The target was a short chain dehydrogenase from Actinomycetes, possibly a single domain of the enzyme. Its binding site spanned helical surface, a neighbouring strand and the loops around them.

Target sequence: MGLMAAVLIAGADEDAEIARRLVLAGHTVRFAPLDGASAESLDSLDVLVNIGGAAEETFEGAVESAARVLQTYLPLLQRSAVVVNVSGPRDSPSAAAVNIVTVQYAKAFPRMRINAVEQDAGAIVRMAQVGQDGPTGGYFDATGAPLW

The starting binder was a nanobody of 125 residues: QVQLVESGGGSVQAGGSLRLSCAASGNTSIIKGMGWFRQGPGKEREGVASILRGLGITYYTDSVKGRFTISQDNAKNTIYLQMNSLKPEDTAMYFCAGTKIYYAGNLKPSQFDYWGRGTQVTVSS

The predicted pose of the binder on its target:
Amino acid sequence: MGLMAAVLIAGADEDAEIARRLVLAGHTVRFAPLDGASAESLDSLDVLVNIGGAAEETFEGAVESAARVLQTYLPLLQRSAVVVNVSGPRDSPSAAAVNIVTVQYAKAFPRMRINAVEQDAGAIVRMAQVGQDGPTGGYFDATGAPLW
Amino acid sequence: QVQLVESGGGSVQAGGSLRLSCAASGNTSIIKGMGWFRQGPGKEREGVASILRGLGITYYTDSVKGRFTISQDNAKNTIYLQMNSLKPEDTAMYFCAGTKIYYAGNLKPSQFDYWGRGTQVTVSS
Repeated sequence: MGLMAAVLIAGADEDAEIARRLVLAGHTVRFAPLDGASAESLDSLDVLVNIGGAAEETFEGAVESAARVLQTYLPLLQRSAVVVNVSGPRDSPSAAAVNIVTVQYAKAFPRMRINAVEQDAGAIVRMAQVGQDGPTGGYFDATGAPLW
Repeated sequence: QVQLVESGGGSVQAGGSLRLSCAASGNTSIIKGMGWFRQGPGKEREGVASILRGLGITYYTDSVKGRFTISQDNAKNTIYLQMNSLKPEDTAMYFCAGTKIYYAGNLKPSQFDYWGRGTQVTVSS
């Protein structure tokens, strides 16, 4: 019954399925972009779901999109926050780009859990709820199996 | 920017029914949750029922479960509260409210950003 997490979703949440599952699990969910008043009123975010690179057709575009979301919202995250970077299909430039961004940011923020996941609502929600002893810098498929 | 207008209040005998409506207007696309609150004489405002738009999730306070039903018509940006088996303790000013955030357990007044002016419901024994 206690407060679970304050979650920010950046990007398209198809059919609102990620948000629905997170709310049913007891979380509060907001969508980016945050307006200025909303950003100022936040104590801090516990979870960022970053869909910014998932639909990009080029490696460079996916790096830019995924990194832009992180640079924008990481300052609002708790020091021990969870970040889920959503990738496109495993053979795509998006998957390669999102994995690289994930590894670099996980190294830079070792207290956080920063992982890449294929675009599947169940897998995304599962990774959004990893505990402090959970994986970081990893890449997981739609079933939750590590690809890395 | 967002206005909420309630209707459907009135007086009924205990055991009766009423249906409240709340129409939202203005920039309604930002509203993620809507709900009903009530405030009886000398009491604090309390949550009654709420609905998370687009998610199909509803919440009810325990004292109204089985008697009250919240519903919505998204095409009209309107929510309803069907109140059956009314009791004198349901007598209160009923307020419609809206929020920009999906909250789990969305029944606390502090979670809501927009408020209507209220409609009176009086249940006589």

Residues are numbered sequentially along each chain, without an antibody numbering scheme. All structures and binding outcomes here were predicted, and none was measured.

The starting design engaged the target mainly through two loops. In CDR2, Leu55 lay against the target's helical Arg20 and Val23 and made a backbone hydrogen bond to Arg20, while Ile57 rested on Val23 and Leu24. In CDR3, Tyr102 contacted the target's Ala19, Val23, Val29 and Phe31, and its backbone hydrogen bonded to that of Val29. Binder residues Ile101, Tyr103 and Ala104 met the target's Arg30, Thr28 and Gly26, respectively. Each mutant was made from, and compared with, the best design so far, called the working design.

## Mutant 1: positions 57 and 102

Isoleucine 57 to methionine and tyrosine 102 to histidine, applied together, yielded a far looser predicted binder. Ile57 had covered the target's Val23 and Leu24, and Tyr102 had bridged helix and strand, but the mutant could not be placed on the target with confidence. Methionine is more flexible than isoleucine, and histidine is smaller and more polar than tyrosine. Either might have fitted these nonpolar surfaces poorly, and their effects could not be separated. The starting design was retained.

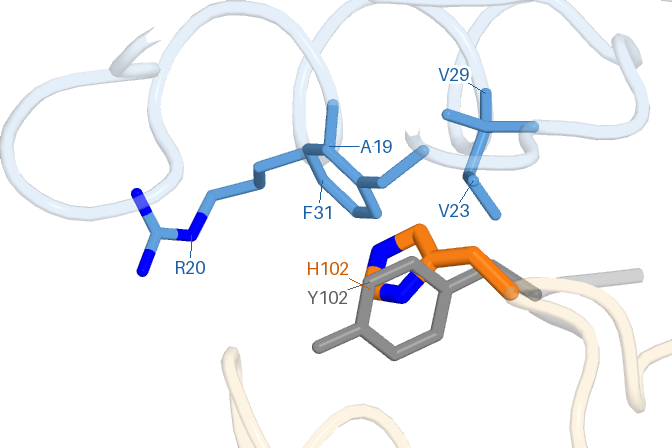
Tyrosine 102 to histidine, overlaid on the earlier pose, with the old side chain in gray, the new one in orange and target Ala19, Arg20, Val23, Val29 and Phe31 in blue. Only one of the repeated predictions is pictured each time, with dashes for its possible hydrogen bonds; some don't hold up in repeat predictions, and the text doesn't count them.

## Mutant 2: position 55

With leucine 55 to valine, predicted affinity went sharply down. Leucine had lain against the target's Arg20 and Val23, whereas valine gave no reliable binding arrangement. Valine is also hydrophobic, but it is shorter and branches at the beta carbon, next to the backbone, so it may have lacked the shape to meet the helix. Leucine was kept.

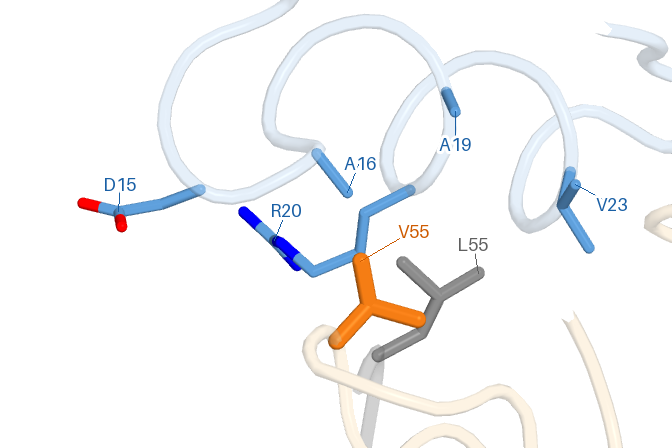
Leucine 55 to valine, with target Asp15, Ala16, Ala19, Arg20 and Val23.

## Mutant 3: position 102

Binding was modelled for tyrosine 102 to serine, which hurt it severely. The tyrosine had spanned the target's Ala19, Val23, Val29 and Phe31, and without it the binder's position became uncertain. Serine could in principle form the same backbone hydrogen bond to Val29, and it too carries a hydroxyl. The loss therefore suggested that the large ring, covering a hydrophobic patch, was what mattered. The substitution was discarded.

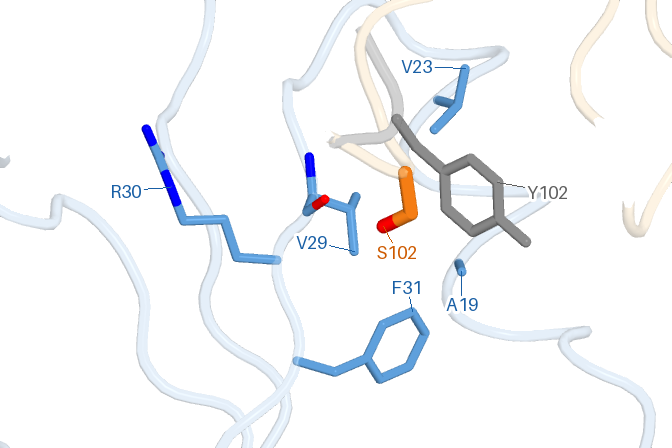
Tyrosine 102 to serine, overlaid on the earlier pose, with target Ala19, Val23, Val29, Arg30 and Phe31.

## Mutant 4: position 55

The mutant carrying leucine 55 to isoleucine had much lower predicted affinity than the working design. Leucine's contacts with the target's Arg20 and Val23 gave way to a poorly defined complex. These side chains are isomers, so size and hydrophobicity could hardly explain the difference. Isoleucine shares valine's beta branch, which pointed to a requirement for leucine's particular shape. The working design was unchanged.

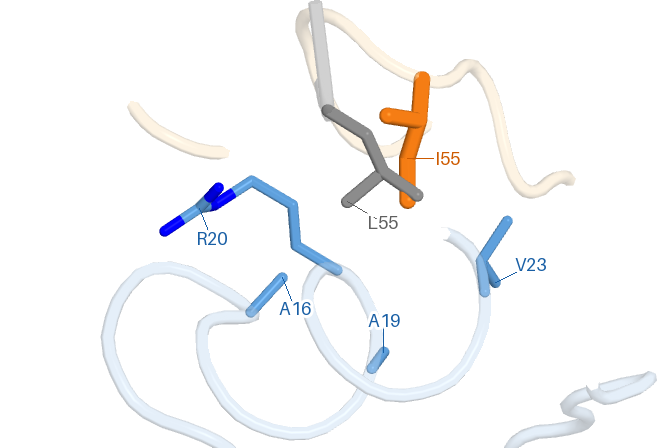
Leucine 55 to isoleucine, with target Ala16, Ala19, Arg20 and Val23.

## Mutant 5: positions 55 and 57

Combining leucine 55 to isoleucine with isoleucine 57 to alanine yielded a binder predicted to be far looser. The original pair had covered the target's Arg20, Val23 and Leu24, but no dependable contacts could be assigned to their replacements. Alanine removed much of the nonpolar surface at position 57, although its cost was unclear because the substitution at 55 had already been damaging alone. Neither was carried forward.

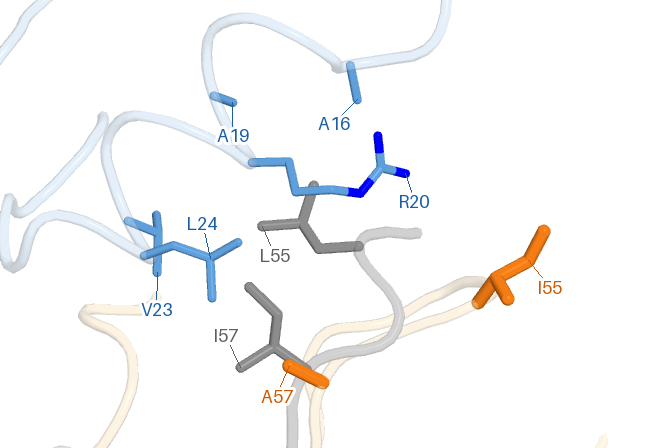
Leucine 55 to isoleucine and isoleucine 57 to alanine, overlaid on the earlier pose, with target Ala16, Ala19, Arg20, Val23 and Leu24.

## Mutant 6: position 52

After leucine 52 to proline, computed affinity fell steeply. Leu52 had only grazed the target's Val23, yet the mutant had no convincing orientation on the target. So slight a contact did not explain the loss. Proline restricts the backbone and lacks an amide hydrogen, so it may have distorted the CDR2 loop that presented Leu55 and Ile57. Leu52 stayed.

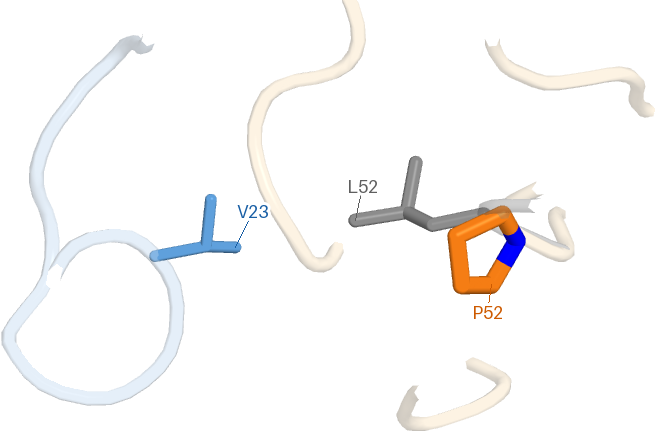
Leucine 52 to proline, overlaid on the earlier pose, with target Val23.

## Mutant 7: position 57

Binding was evaluated for isoleucine 57 to valine, which was predicted to weaken it greatly. Isoleucine had rested on the target's Val23 and Leu24, while the valine mutant could not be reliably positioned. Valine keeps the beta branch and is only one carbon smaller, which suggested that this hydrophobic contact depended on a close fit. The starting design remained the working design.

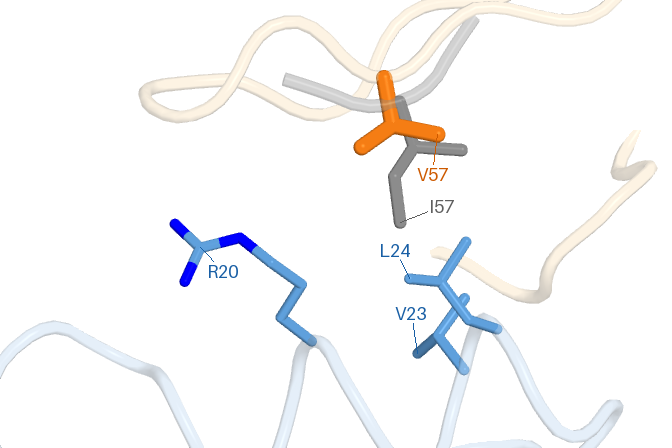
Isoleucine 57 to valine, overlaid on the earlier pose, with target Arg20, Val23 and Leu24.

## Mutant 8: positions 54 and 104

The mutant with glycine 54 to asparagine and alanine 104 to serine had higher predicted affinity than the working design. Position 54 only brushed the target's Ala16, both before and after. Ser104 kept alanine's contact with the target's Gly26, and also lay against Val23 and hydrogen bonded to its backbone. Nearby, the binder's Leu55 exchanged its contact with Val23 for one with Ala16.

A small hydroxyl side chain suits the end of a helix, where backbone carbonyls often lack partners. The new hydrogen bond was thus a plausible source of the gain, but neither substitution was tested alone. Both entered the working design.

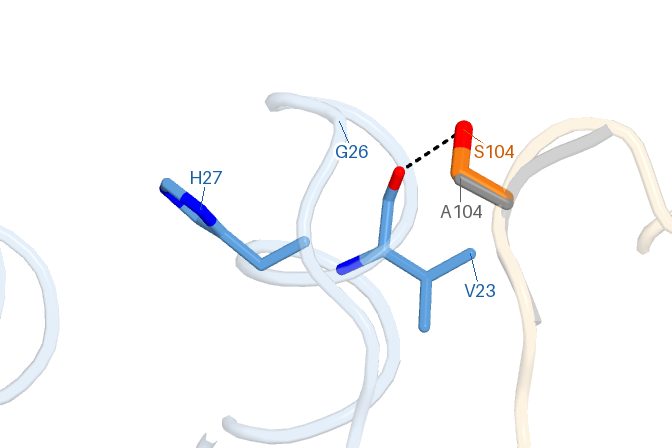
Alanine 104 to serine, with target Val23, Gly26 and His27.

## Mutant 9: position 100

Lysine 100 to alanine, applied to this new design, yielded a tighter predicted binder. The lysine, in CDR3, had made no persistent contact with the target, and alanine only just reached the target's Ser38. That contact explained little. Removing a long, charged side chain with no partner across the interface may have let the loop settle more easily. Ala100 joined Asn54 and Ser104 in the working design.

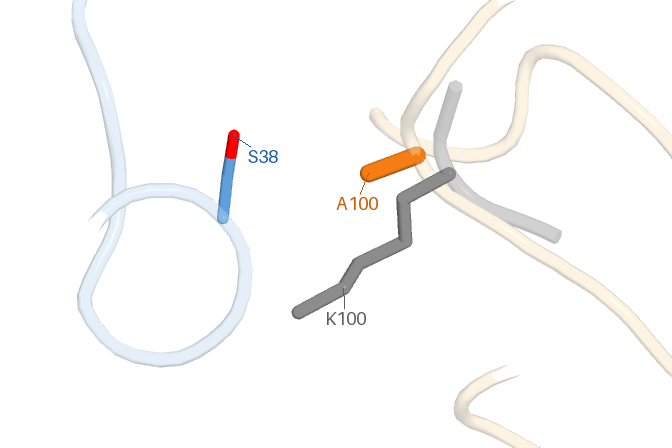
Lysine 100 to alanine, with target Ser38.

## Mutant 10: positions 32 and 102

With lysine 32 to valine and tyrosine 102 to glutamine, predicted affinity dropped sharply. In the working design, Lys32 of CDR1 formed a salt bridge with the target's Glu14, and Tyr102 covered Ala19, Val29 and Phe31. The mutant gave no trustworthy complex. Valine cannot pair with a carboxylate, and glutamine offers a polar amide in place of an aromatic face. Either could have contributed, so the value of the salt bridge remained unknown. Both substitutions were dropped.

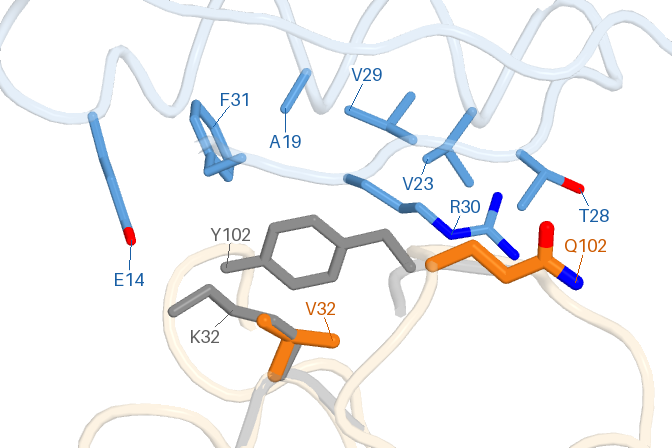
Tyrosine 102 to glutamine and lysine 32 to valine, overlaid on the earlier pose, with target Glu14, Ala19, Val23, Thr28, Val29, Arg30 and Phe31.

## Mutant 11: positions 52 and 102

Binding was computed for leucine 52 to arginine together with tyrosine 102 to arginine, and it suffered badly. Leu52 had lightly touched the target's Val23 and Tyr102 had occupied the adjoining hydrophobic patch, but where the mutant would sit was unresolved. Burying charge against nonpolar residues is costly, which offered a likely reason without showing which arginine mattered more. Neither was kept.

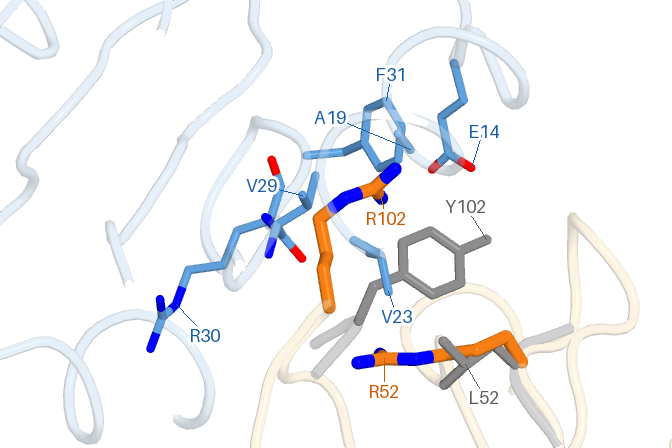
Tyrosine 102 to arginine and leucine 52 to arginine, overlaid on the earlier pose, with target Glu14, Ala19, Val23, Val29, Arg30 and Phe31.

## Mutant 12: position 55

For leucine 55 to threonine, expected affinity was far lower than that of the working design. Leu55 by now lay along the target's Ala16, Ala19 and Arg20, whereas threonine left the interface undetermined. Threonine is beta branched, like valine and isoleucine, and its hydroxyl probably had little to gain from alanine methyl groups. Leucine was again retained.

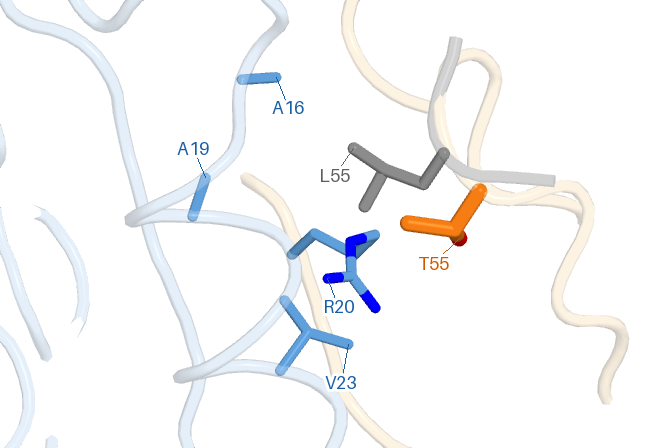
Leucine 55 to threonine, with target Ala16, Ala19, Arg20 and Val23.

## Mutant 13: positions 55 and 101

Leucine 55 to asparagine and isoleucine 101 to serine together yielded a much looser binder in the prediction. Leu55 had met the target helix and Ile101 the target's Arg30, but no credible arrangement emerged for the mutant. Asparagine branches where leucine does but is polar, and serine offers little surface to the aliphatic part of an arginine. Lost nonpolar contact at either position could have been responsible. The working design stood.

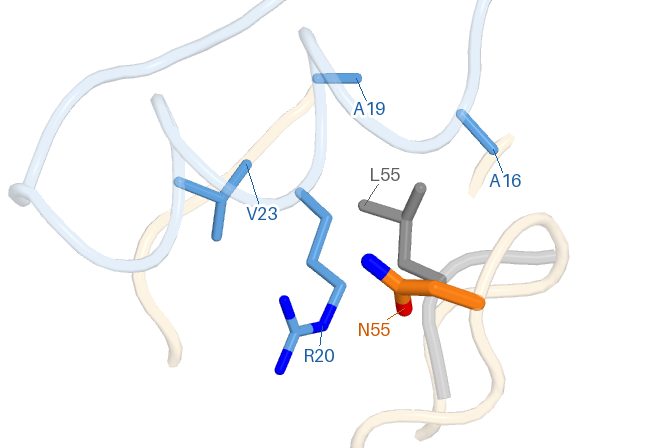
Leucine 55 to asparagine, overlaid on the earlier pose, with target Ala16, Ala19, Arg20 and Val23.

## Mutant 14: position 30

With isoleucine 30 to phenylalanine, predicted affinity stayed about level. Both side chains, in CDR1, merely skimmed the target's Asp35, so the larger ring apparently found little to cover. Elsewhere the binder's Leu55 regained contact with the target's Val23, and its Asp113 met the target's Ala37, without clear benefit. The substitution was not adopted.

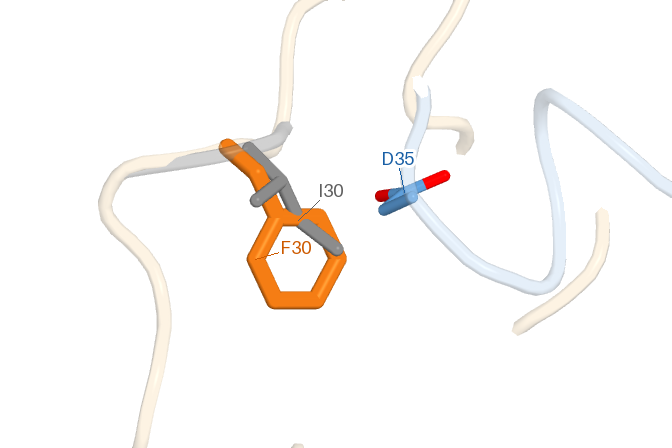
Isoleucine 30 to phenylalanine, with target Asp35.

## Mutant 15: position 30

Binding was modelled for isoleucine 30 to histidine, which neither helped nor hurt it appreciably. Histidine can hydrogen bond to a carboxylate, but like isoleucine it made only glancing contact with the target's Asp35. Similar outcomes for aliphatic, aromatic and polar side chains suggested that this position lay at the margin of the interface. Isoleucine was kept.

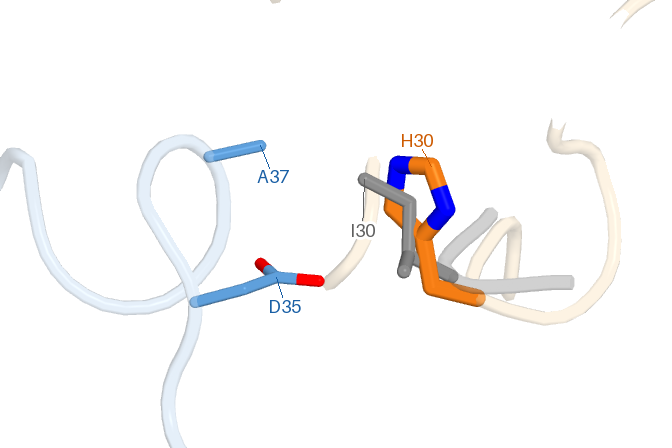
Isoleucine 30 to histidine, with target Asp35 and Ala37.

## The resulting design

The best design overall carried glycine 54 to asparagine, lysine 100 to alanine and alanine 104 to serine. It was predicted to bind better than the starting design, with moderate confidence in its modelled interface.

Final sequence: QVQLVESGGGSVQAGGSLRLSCAASGNTSIIKGMGWFRQGPGKEREGVASILRNLGITYYTDSVKGRFTISQDNAKNTIYLQMNSLKPEDTAMYFCAGTAIYYSGNLKPSQFDYWGRGTQVTVSS

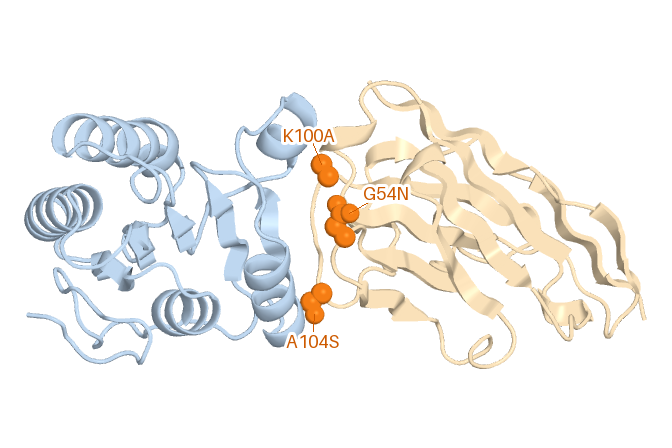
The final complex, with the target in pale blue, the binder in pale orange and the substituted binder side chains Asn54, Ala100 and Ser104 as orange spheres.

## What the predictions favored

The predictions favored closely fitted hydrophobic side chains across the target's helix and strand. Binder position 55 called for leucine against Ala16, Ala19 and Arg20, and position 57 for isoleucine against Arg20, Val23 and Leu24. Position 102 called for tyrosine's large ring over Ala19, Val29 and Phe31, with its backbone bonded to Val29. A single substitution at any of these positions was enough to cause a large predicted loss.

Around this core, the best design kept Ile101 and Tyr103 on the target's Arg30 and Thr28, and Lys32 paired with the target's Glu14, although their separate contributions were not established. Gains came with a small, uncharged residue at 100, and with a serine at 104 that bonded to the target backbone, introduced alongside Asn54. Position 30 tolerated change without benefit. The predictions argued against beta branching at 55, shortening at 57, proline at 52 and serine at 102, and, less directly, against other polar or charged replacements in the hydrophobic core of the interface.